Engineer: How does an antibody grip strands and loops that mix small hydrophobic side chains with long, charged ones? That is the problem at this site on a HicA family toxin from a type II toxin-antitoxin system.

The target: MMQKLPALSGRETARVFERLGWEIARQRGSHIILVKKGHGVTLSVPDHKEIAKGTLRKLVNLAGITVEEFLDAMR

The starting Fv: VH: QVQLVQSGAEVKKPGSSVKVSCKASGYTFNDYEISWVRQAPGQGLEWIGGIVPHLDYTNYNAKFQGRVTITVDKSTTTAYMELSSLRSEDTAVYFCARSTLWDDISGMDVWGQGTTVTVSS VL: DIQMTQSPSSLSASVGDRVTITCKASQSVDDDLAWYQQKPGKAPKFLIYAASNLESGVPDRFSGSGSGTDFTLTISSLQPEDFATYFCQQDINLLQTFGQGTKLEIK

Structure prediction before any mutation:
Amino acid sequence: MMQKLPALSGRETARVFERLGWEIARQRGSHIILVKKGHGVTLSVPDHKEIAKGTLRKLVNLAGITVEEFLDAMR
Amino acid sequence: QVQLVQSGAEVKKPGSSVKVSCKASGYTFNDYEISWVRQAPGQGLEWIGGIVPHLDYTNYNAKFQGRVTITVDKSTTTAYMELSSLRSEDTAVYFCARSTLWDDISGMDVWGQGTTVTVSS
Amino acid sequence: DIQMTQSPSSLSASVGDRVTITCKASQSVDDDLAWYQQKPGKAPKFLIYAASNLESGVPDRFSGSGSGTDFTLTISSLQPEDFATYFCQQDINLLQTFGQGTKLEIK
Repeated sequence: MMQKLPALSGRETARVFERLGWEIARQRGSHIILVKKGHGVTLSVPDHKEIAKGTLRKLVNLAGITVEEFLDAMR
Repeated sequence: QVQLVQSGAEVKKPGSSVKVSCKASGYTFNDYEISWVRQAPGQGLEWIGGIVPHLDYTNYNAKFQGRVTITVDKSTTTAYMELSSLRSEDTAVYFCARSTLWDDISGMDVWGQGTTVTVSS
Repeated sequence: DIQMTQSPSSLSASVGDRVTITCKASQSVDDDLAWYQQKPGKAPKFLIYAASNLESGVPDRFSGSGSGTDFTLTISSLQPEDFATYFCQQDINLLQTFGQGTKLEIK
């Protein structure tokens, strides 16, 4: 059974990634950009009241983690 | 007065390296990303890479990965771009430019004057 | 990588003409799109940010529009000093891409 991603804002999403060791590199325009040293990609999080579930799943995948790891960091 | 002032023109032989400096003044250095952009004669603008100074985090165009190093010296508010294993195709004007990290402006609002690098045998 | 394609590559127009330059992104860049003017031998000049906002000191004959993948720069009444090359640039993340440029020649 696949774990469901919750409804999160862009800012809540960014906070979860900060707990996972990502840092906010910039927050301009409509996006929050997070980076992690030694990681080959950046995360671009829309600063919306609610992130589309497909977008959130893409961010989790780009971060190289599982949905379970993301959900564990929410707590 | 906000300024980015670059080092002077360079003439280099193939296989060597060049290091261009970009001295920033008139603003809070850590609030702005510094990018390097080059323009070969008669050609368009090509983004090389950039650095987020407060995280010392670099990001490079894949075309230059392995040959370019971008650094900052926060004490002198100076950015550097070093390009190695130079070839004649690297002949270009090299610009530094800043972009805000924290407000709604998306783009490079202040540019250096450019540094001409000529690679010839 | 996000590719930015400008149209046309060059154009000629007369003083007073309305000129339109387009920029197309290979995937959505939302409104994180800038326009620059560059004259020979000079650094680019920042014209427009966030697709449609004029930078301070830019004449109001310049305007920008669009979002997502399709963007337009318009000069409503071309002046002699507008002879230049124009570039679009996406800025949605830390990897940045310029369009190839549009050379505007005044006839």

Analyst: The structures and binding changes here are all computed, not measured. HC and LC mark the antibody's heavy and light chains, each numbered sequentially; unprefixed residues are the target's. Each variant is compared with the template, the best design so far.

Engineer: What happens to binding with valine in place of HC Leu101 and glycine in place of HC Asp104?

Analyst: It likely stays put, and the template stands. Valine keeps the backbone hydrogen bond with Gln27 but leaves Arg26, and HC Trp102 loses its packing. New polar contacts, including a salt bridge from HC Asp103 to Arg11, may compensate.

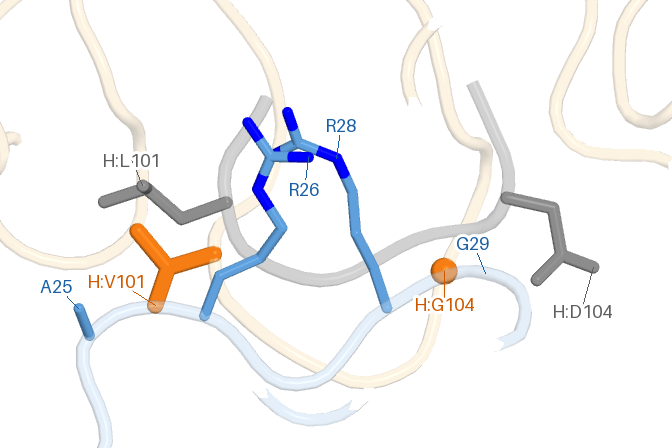
Valine in place of HC Leu101 and glycine in place of HC Asp104, with old side chains gray, new ones orange, and target Ala25, Arg26, Arg28 and Gly29 blue. Only one of the repeated predictions is pictured each time, with dashes for its possible hydrogen bonds; the description keeps to bonds found in a majority of the models.

Engineer: In what direction, if any, would lysine in place of HC Leu55 and aspartate in place of HC Trp102 move binding?

Analyst: Sharply downward, by prediction. Leucine lies against Glu23 and Ala25, and tryptophan covers Ala25 through Gln27. Charged replacements probably suit that packing poorly, though no reliable pose emerges.

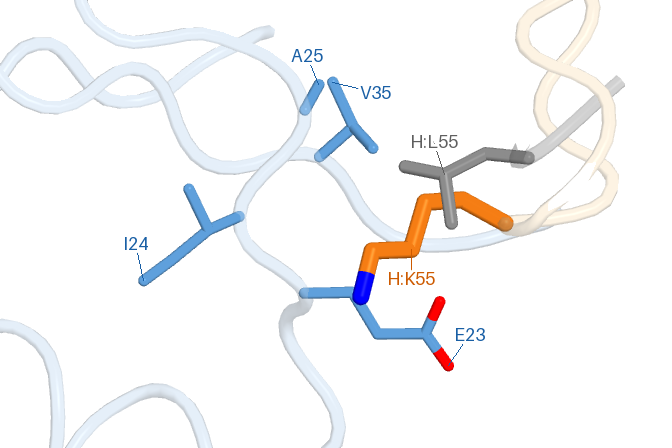
Lysine in place of HC Leu55, with target Glu23, Ile24, Ala25 and Val35.

Engineer: Stronger or weaker with phenylalanine in place of HC Trp102 and proline in place of LC Ile92?

Analyst: Predicted stronger, and both enter the template. The smaller aromatic ring still covers Ala25 and Arg26. Proline gives up His31 but keeps the backbone bond to Arg26, perhaps stiffening its loop. HC Glu33 loses its Arg28 salt bridge, while HC Ser106 settles against Arg28, HC Asp104 bonds to Gly29's backbone and HC Leu55's backbone bonds to Lys37.

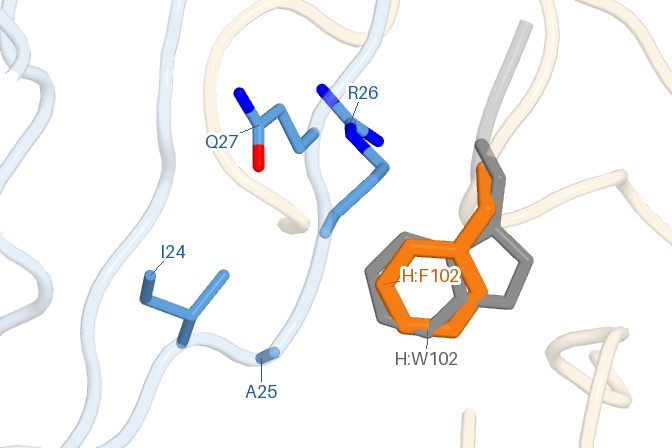
Phenylalanine in place of HC Trp102, with target Ile24 through Gln27.

Engineer: What happens with phenylalanine in place of HC Leu101, tryptophan in place of HC Ser106 and glutamine in place of HC Gly107?

Analyst: Binding likely falls steeply. The original residues sit along Arg26 through Arg28, and enlarging all three may crowd that stretch. The pose is too uncertain to tell.

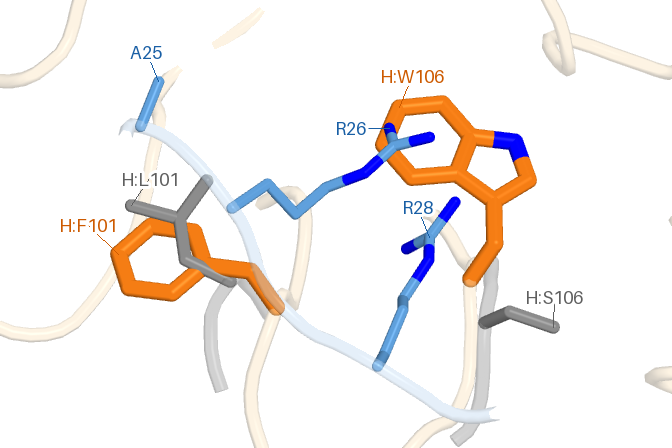
Phenylalanine in place of HC Leu101 and tryptophan in place of HC Ser106, laid onto the template's pose with target Ala25, Arg26 and Arg28.

Engineer: Which way does binding move with valine in place of HC Pro53 and threonine in place of HC Asp103?

Analyst: Upward, as modelled, and both carry forward. HC position 53 stays off the target, and HC position 103 still only grazes Gln27 and Arg28. The benefit may be indirect: HC His54 trades packing on Ala25 for a hydrogen bond to its backbone, and HC Tyr57 reaches Lys37.

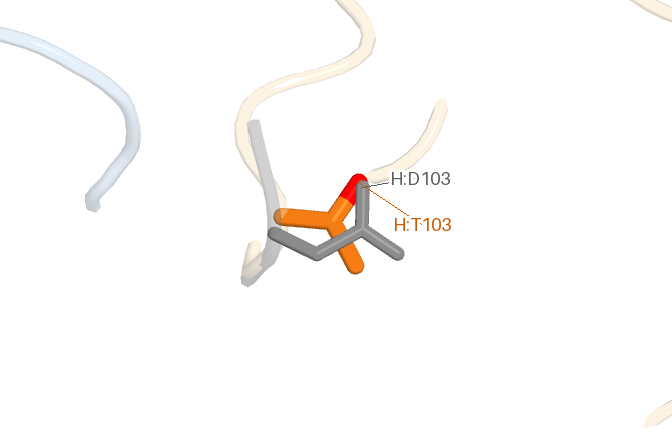
Threonine in place of HC Asp103, with no target residue close enough to draw.

Engineer: Pick the word for tryptophan in place of HC Asp104 and glutamine in place of HC Ser106: stronger or weaker?

Analyst: Much weaker, by prediction. Glutamine still meets Arg28, but tryptophan forfeits aspartate's bond to Gly29. The bonds from HC His54 to Ala25 and LC Pro92 to Arg26 also vanish, suggesting a wider disturbance.

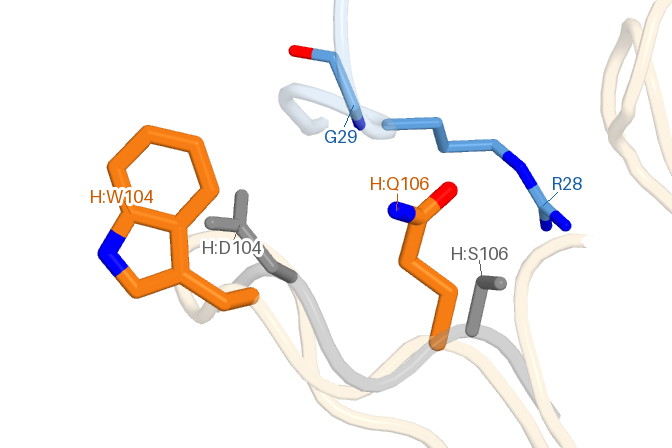
Tryptophan in place of HC Asp104 and glutamine in place of HC Ser106, with target Arg28 and Gly29.

Engineer: What happens with leucine in place of HC Tyr57 and glutamate in place of LC Asp91?

Analyst: Binding likely drops a long way. Tyrosine rests on Val35 and Lys37, while aspartate holds Arg26 and Arg28 through salt bridges and backbone bonds. Glutamate keeps the charge but may misplace it. Without a dependable pose, neither mutation can be singled out.

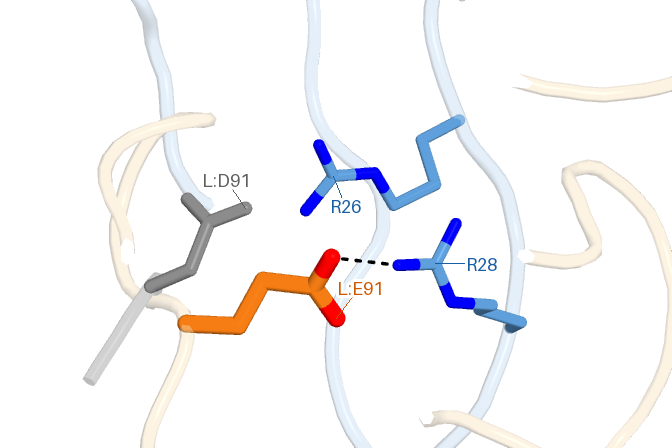
Glutamate in place of LC Asp91, with target Arg26 and Arg28.

Engineer: In what direction would proline in place of HC Asp56 and isoleucine in place of HC Leu101 move binding?

Analyst: Far downward, as computed. Isoleucine preserves leucine's contacts, but around the proline, HC His54 loses its Ala25 bond, and HC Leu55 and HC Tyr57 release Lys37. Proline's restricted backbone may distort this loop, CDR-H2.

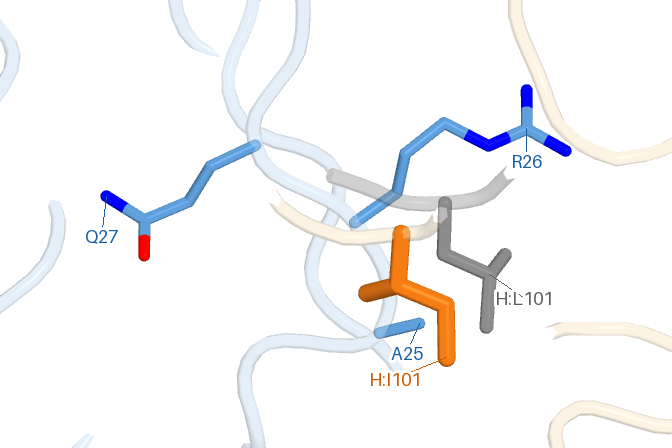
Isoleucine in place of HC Leu101, with target Ala25, Arg26 and Gln27.

Engineer: Stronger or weaker with proline in place of HC Thr100, tryptophan in place of HC Phe102 and aspartate in place of LC Glu55?

Analyst: Predicted stronger, and all three join the template. The restored tryptophan spans Ile24 through Gln27, where phenylalanine covers only Ala25 and Arg26. Proline, like threonine, just brushes the arginines, and LC position 55 stays off the target. The broader ring is a plausible cause, but no variant isolates it.

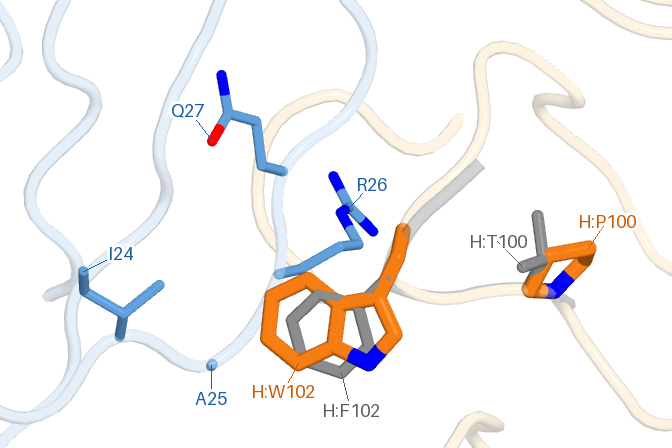
Tryptophan in place of HC Phe102 and proline in place of HC Thr100, with target Ile24 through Gln27.

Engineer: What happens with glycine in place of HC Asp104 and proline in place of LC Asp91?

Analyst: Binding likely goes down. Glycine drops the Gly29 bond, and proline removes the acid that pairs with both arginines. HC Glu33 picks up Arg26, apparently without making up the loss.

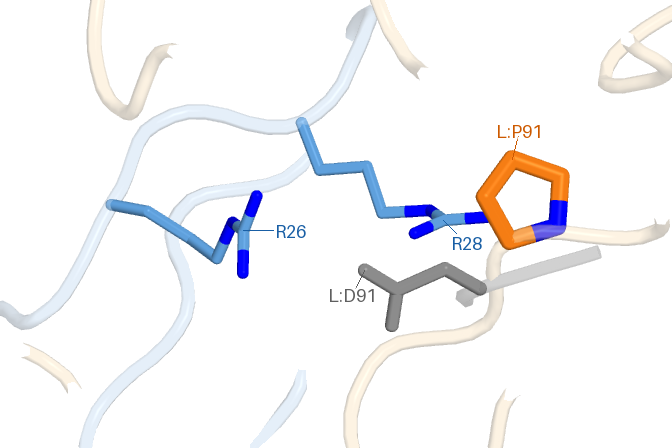
Proline in place of LC Asp91, with target Arg26 and Arg28.

Engineer: Which way with glycine in place of HC Ser106 and lysine in place of LC Leu94?

Analyst: Downward, by prediction. Glycine hardly reaches Arg28, and lysine abandons leucine's packing against Arg26 and Ile33. LC Asp91 also loses Arg26, so a positive charge nearby may unsettle that arginine.

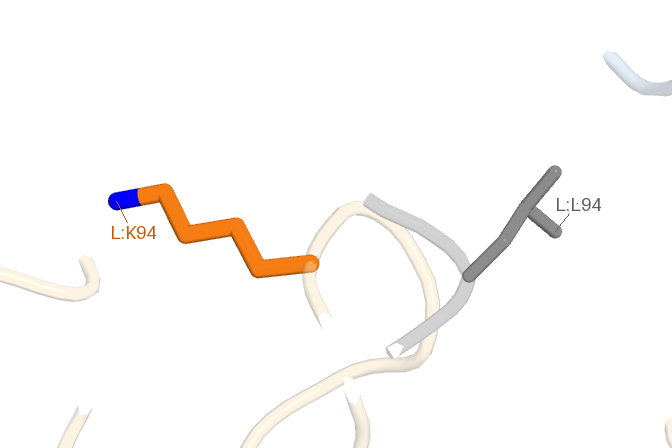
Lysine in place of LC Leu94, with the old binder laid onto the new pose and no target residue close enough to draw.

Engineer: Stronger or weaker with aspartate in place of HC Val52, glutamate in place of HC Ile105 and glutamine in place of HC Ser106?

Analyst: Predicted far weaker, with no trustworthy pose. Valine sits against Ala25, whose methyl group offers a charge no partner. The other two positions border Arg28, but added acid apparently does not guarantee a fit.

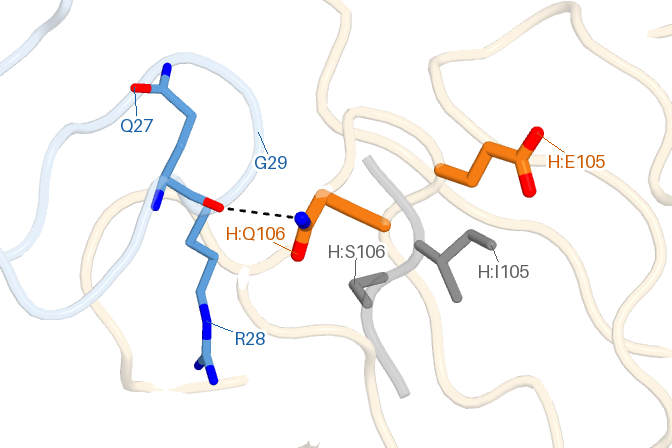
Glutamate in place of HC Ile105 and glutamine in place of HC Ser106, with target Gln27, Arg28 and Gly29.

Engineer: What happens with leucine in place of HC Ile105 and lysine in place of LC Leu94?

Analyst: Binding likely falls sharply. HC position 105 loses its faint touch on Arg28. Again lysine leaves Arg26 and Ile33, and LC Asp91 loses its Arg26 salt bridge. The repetition points toward lysine, without explaining the larger drop.

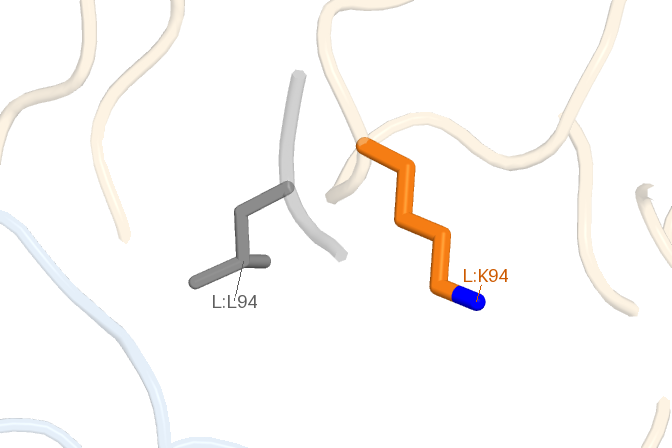
Lysine in place of LC Leu94, with the old binder overlaid on the new pose and no target residue near enough to show.

Engineer: Which way with methionine in place of HC Glu33, threonine in place of HC Pro100 and aspartate in place of LC Pro92?

Analyst: Downward, as modelled. Both HC positions have only marginal contacts in the template. LC position 92 loses its backbone bond to Arg26, and LC Asp91 loses its own to both arginines, suggesting that the LC proline helps orient this loop.

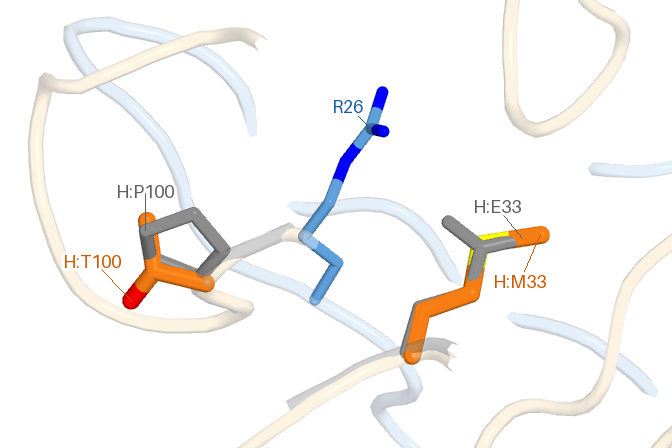
Methionine in place of HC Glu33 and threonine in place of HC Pro100, with target Arg26.

Engineer: Stronger or weaker with glutamate in place of HC Leu55 and tyrosine in place of HC Thr103?

Analyst: Much weaker, by prediction. Glutamate loses leucine's contacts with Ala25 and Lys37 and sits close to Glu23, where like charges probably repel. Tyrosine, like threonine, only skims the target.

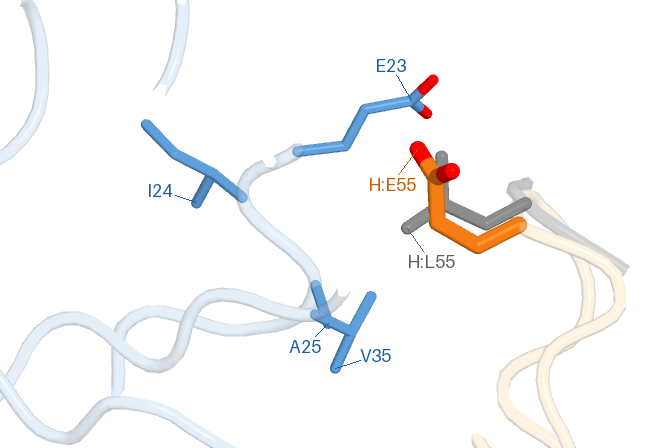
Glutamate in place of HC Leu55, with target Glu23, Ile24, Ala25 and Val35.

Engineer: What happens with leucine in place of HC Ile105 and proline in place of HC Ser106?

Analyst: Binding likely decreases. Leucine loses only a glancing contact with Arg28, proline still rests there, and HC Thr103 gains a backbone bond with Gln27. These contacts don't explain the decline.

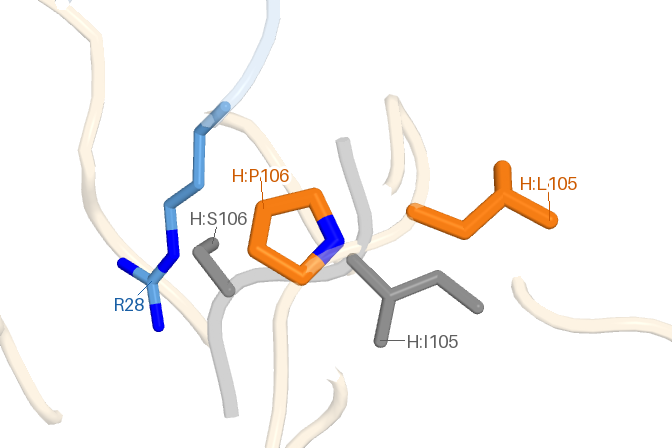
Leucine in place of HC Ile105 and proline in place of HC Ser106, with target Arg28.

Engineer: In what direction would lysine in place of HC His54 and threonine in place of HC Ser106 move binding?

Analyst: Downward is the prediction. Threonine stays against Arg28, whereas lysine loses histidine's bond to Ala25's backbone, the likelier cost.

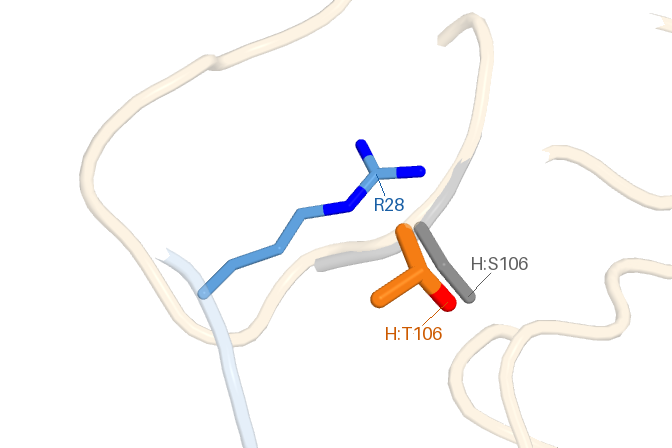
Threonine in place of HC Ser106, with target Arg28.

Engineer: Stronger or weaker with tyrosine in place of HC Ser99 and glycine in place of LC Asp91?

Analyst: Predicted weaker. Glycine keeps a backbone bond to Arg26 but loses both salt bridges. Tyrosine adds packing and a hydrogen bond with Arg26, and LC Asp31 pairs with Arg28, yet these seem insufficient substitutes.

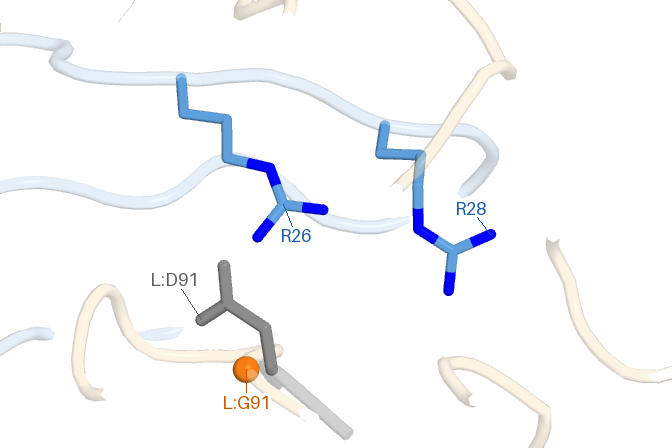
Glycine in place of LC Asp91, with target Arg26 and Arg28.

Engineer: Which design comes out best?

Analyst: The template with HC Val53, HC Pro100, HC Thr103, LC Asp55 and LC Pro92, and with HC Trp102 restored. Its predicted binding is far better than the starting design's.

Its sequence: VH: QVQLVQSGAEVKKPGSSVKVSCKASGYTFNDYEISWVRQAPGQGLEWIGGIVVHLDYTNYNAKFQGRVTITVDKSTTTAYMELSSLRSEDTAVYFCARSPLWTDISGMDVWGQGTTVTVSS VL: DIQMTQSPSSLSASVGDRVTITCKASQSVDDDLAWYQQKPGKAPKFLIYAASNLDSGVPDRFSGSGSGTDFTLTISSLQPEDFATYFCQQDPNLLQTFGQGTKLEIK

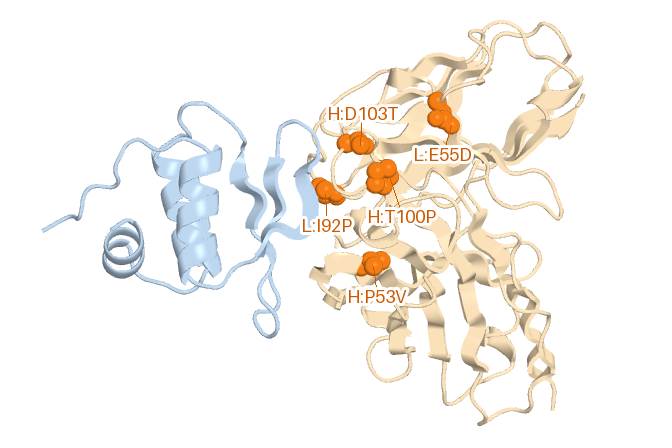
The final complex, target pale blue and binder pale orange, with side chains that differ from the start as orange spheres.

Engineer: So what does this target want?

Analyst: The predictions favor a short acid, LC Asp91, engaging both Arg26 and Arg28, supported by LC Pro92's backbone and by hydrophobic LC Leu94 against Arg26 and Ile33. In CDR-H3, they favor an aromatic at HC position 102 lying along the strand, aliphatic HC Leu101 pairing backbones with Gln27, HC Asp104 bonding to Gly29, and small HC Ser106 beside Arg28. In CDR-H2, nonpolar HC Val52 and HC Leu55 cover Ala25, HC His54 bonds to its backbone, and HC Tyr57's ring meets Val35 and Lys37.

Because the mutations come in groups, individual preferences remain inferences. Still, the predictions argue against charges at the hydrophobic packing positions, especially acid beside Glu23 or lysine at LC position 94, and against extra bulk around Arg28, proline at HC position 56, or replacing LC Asp91.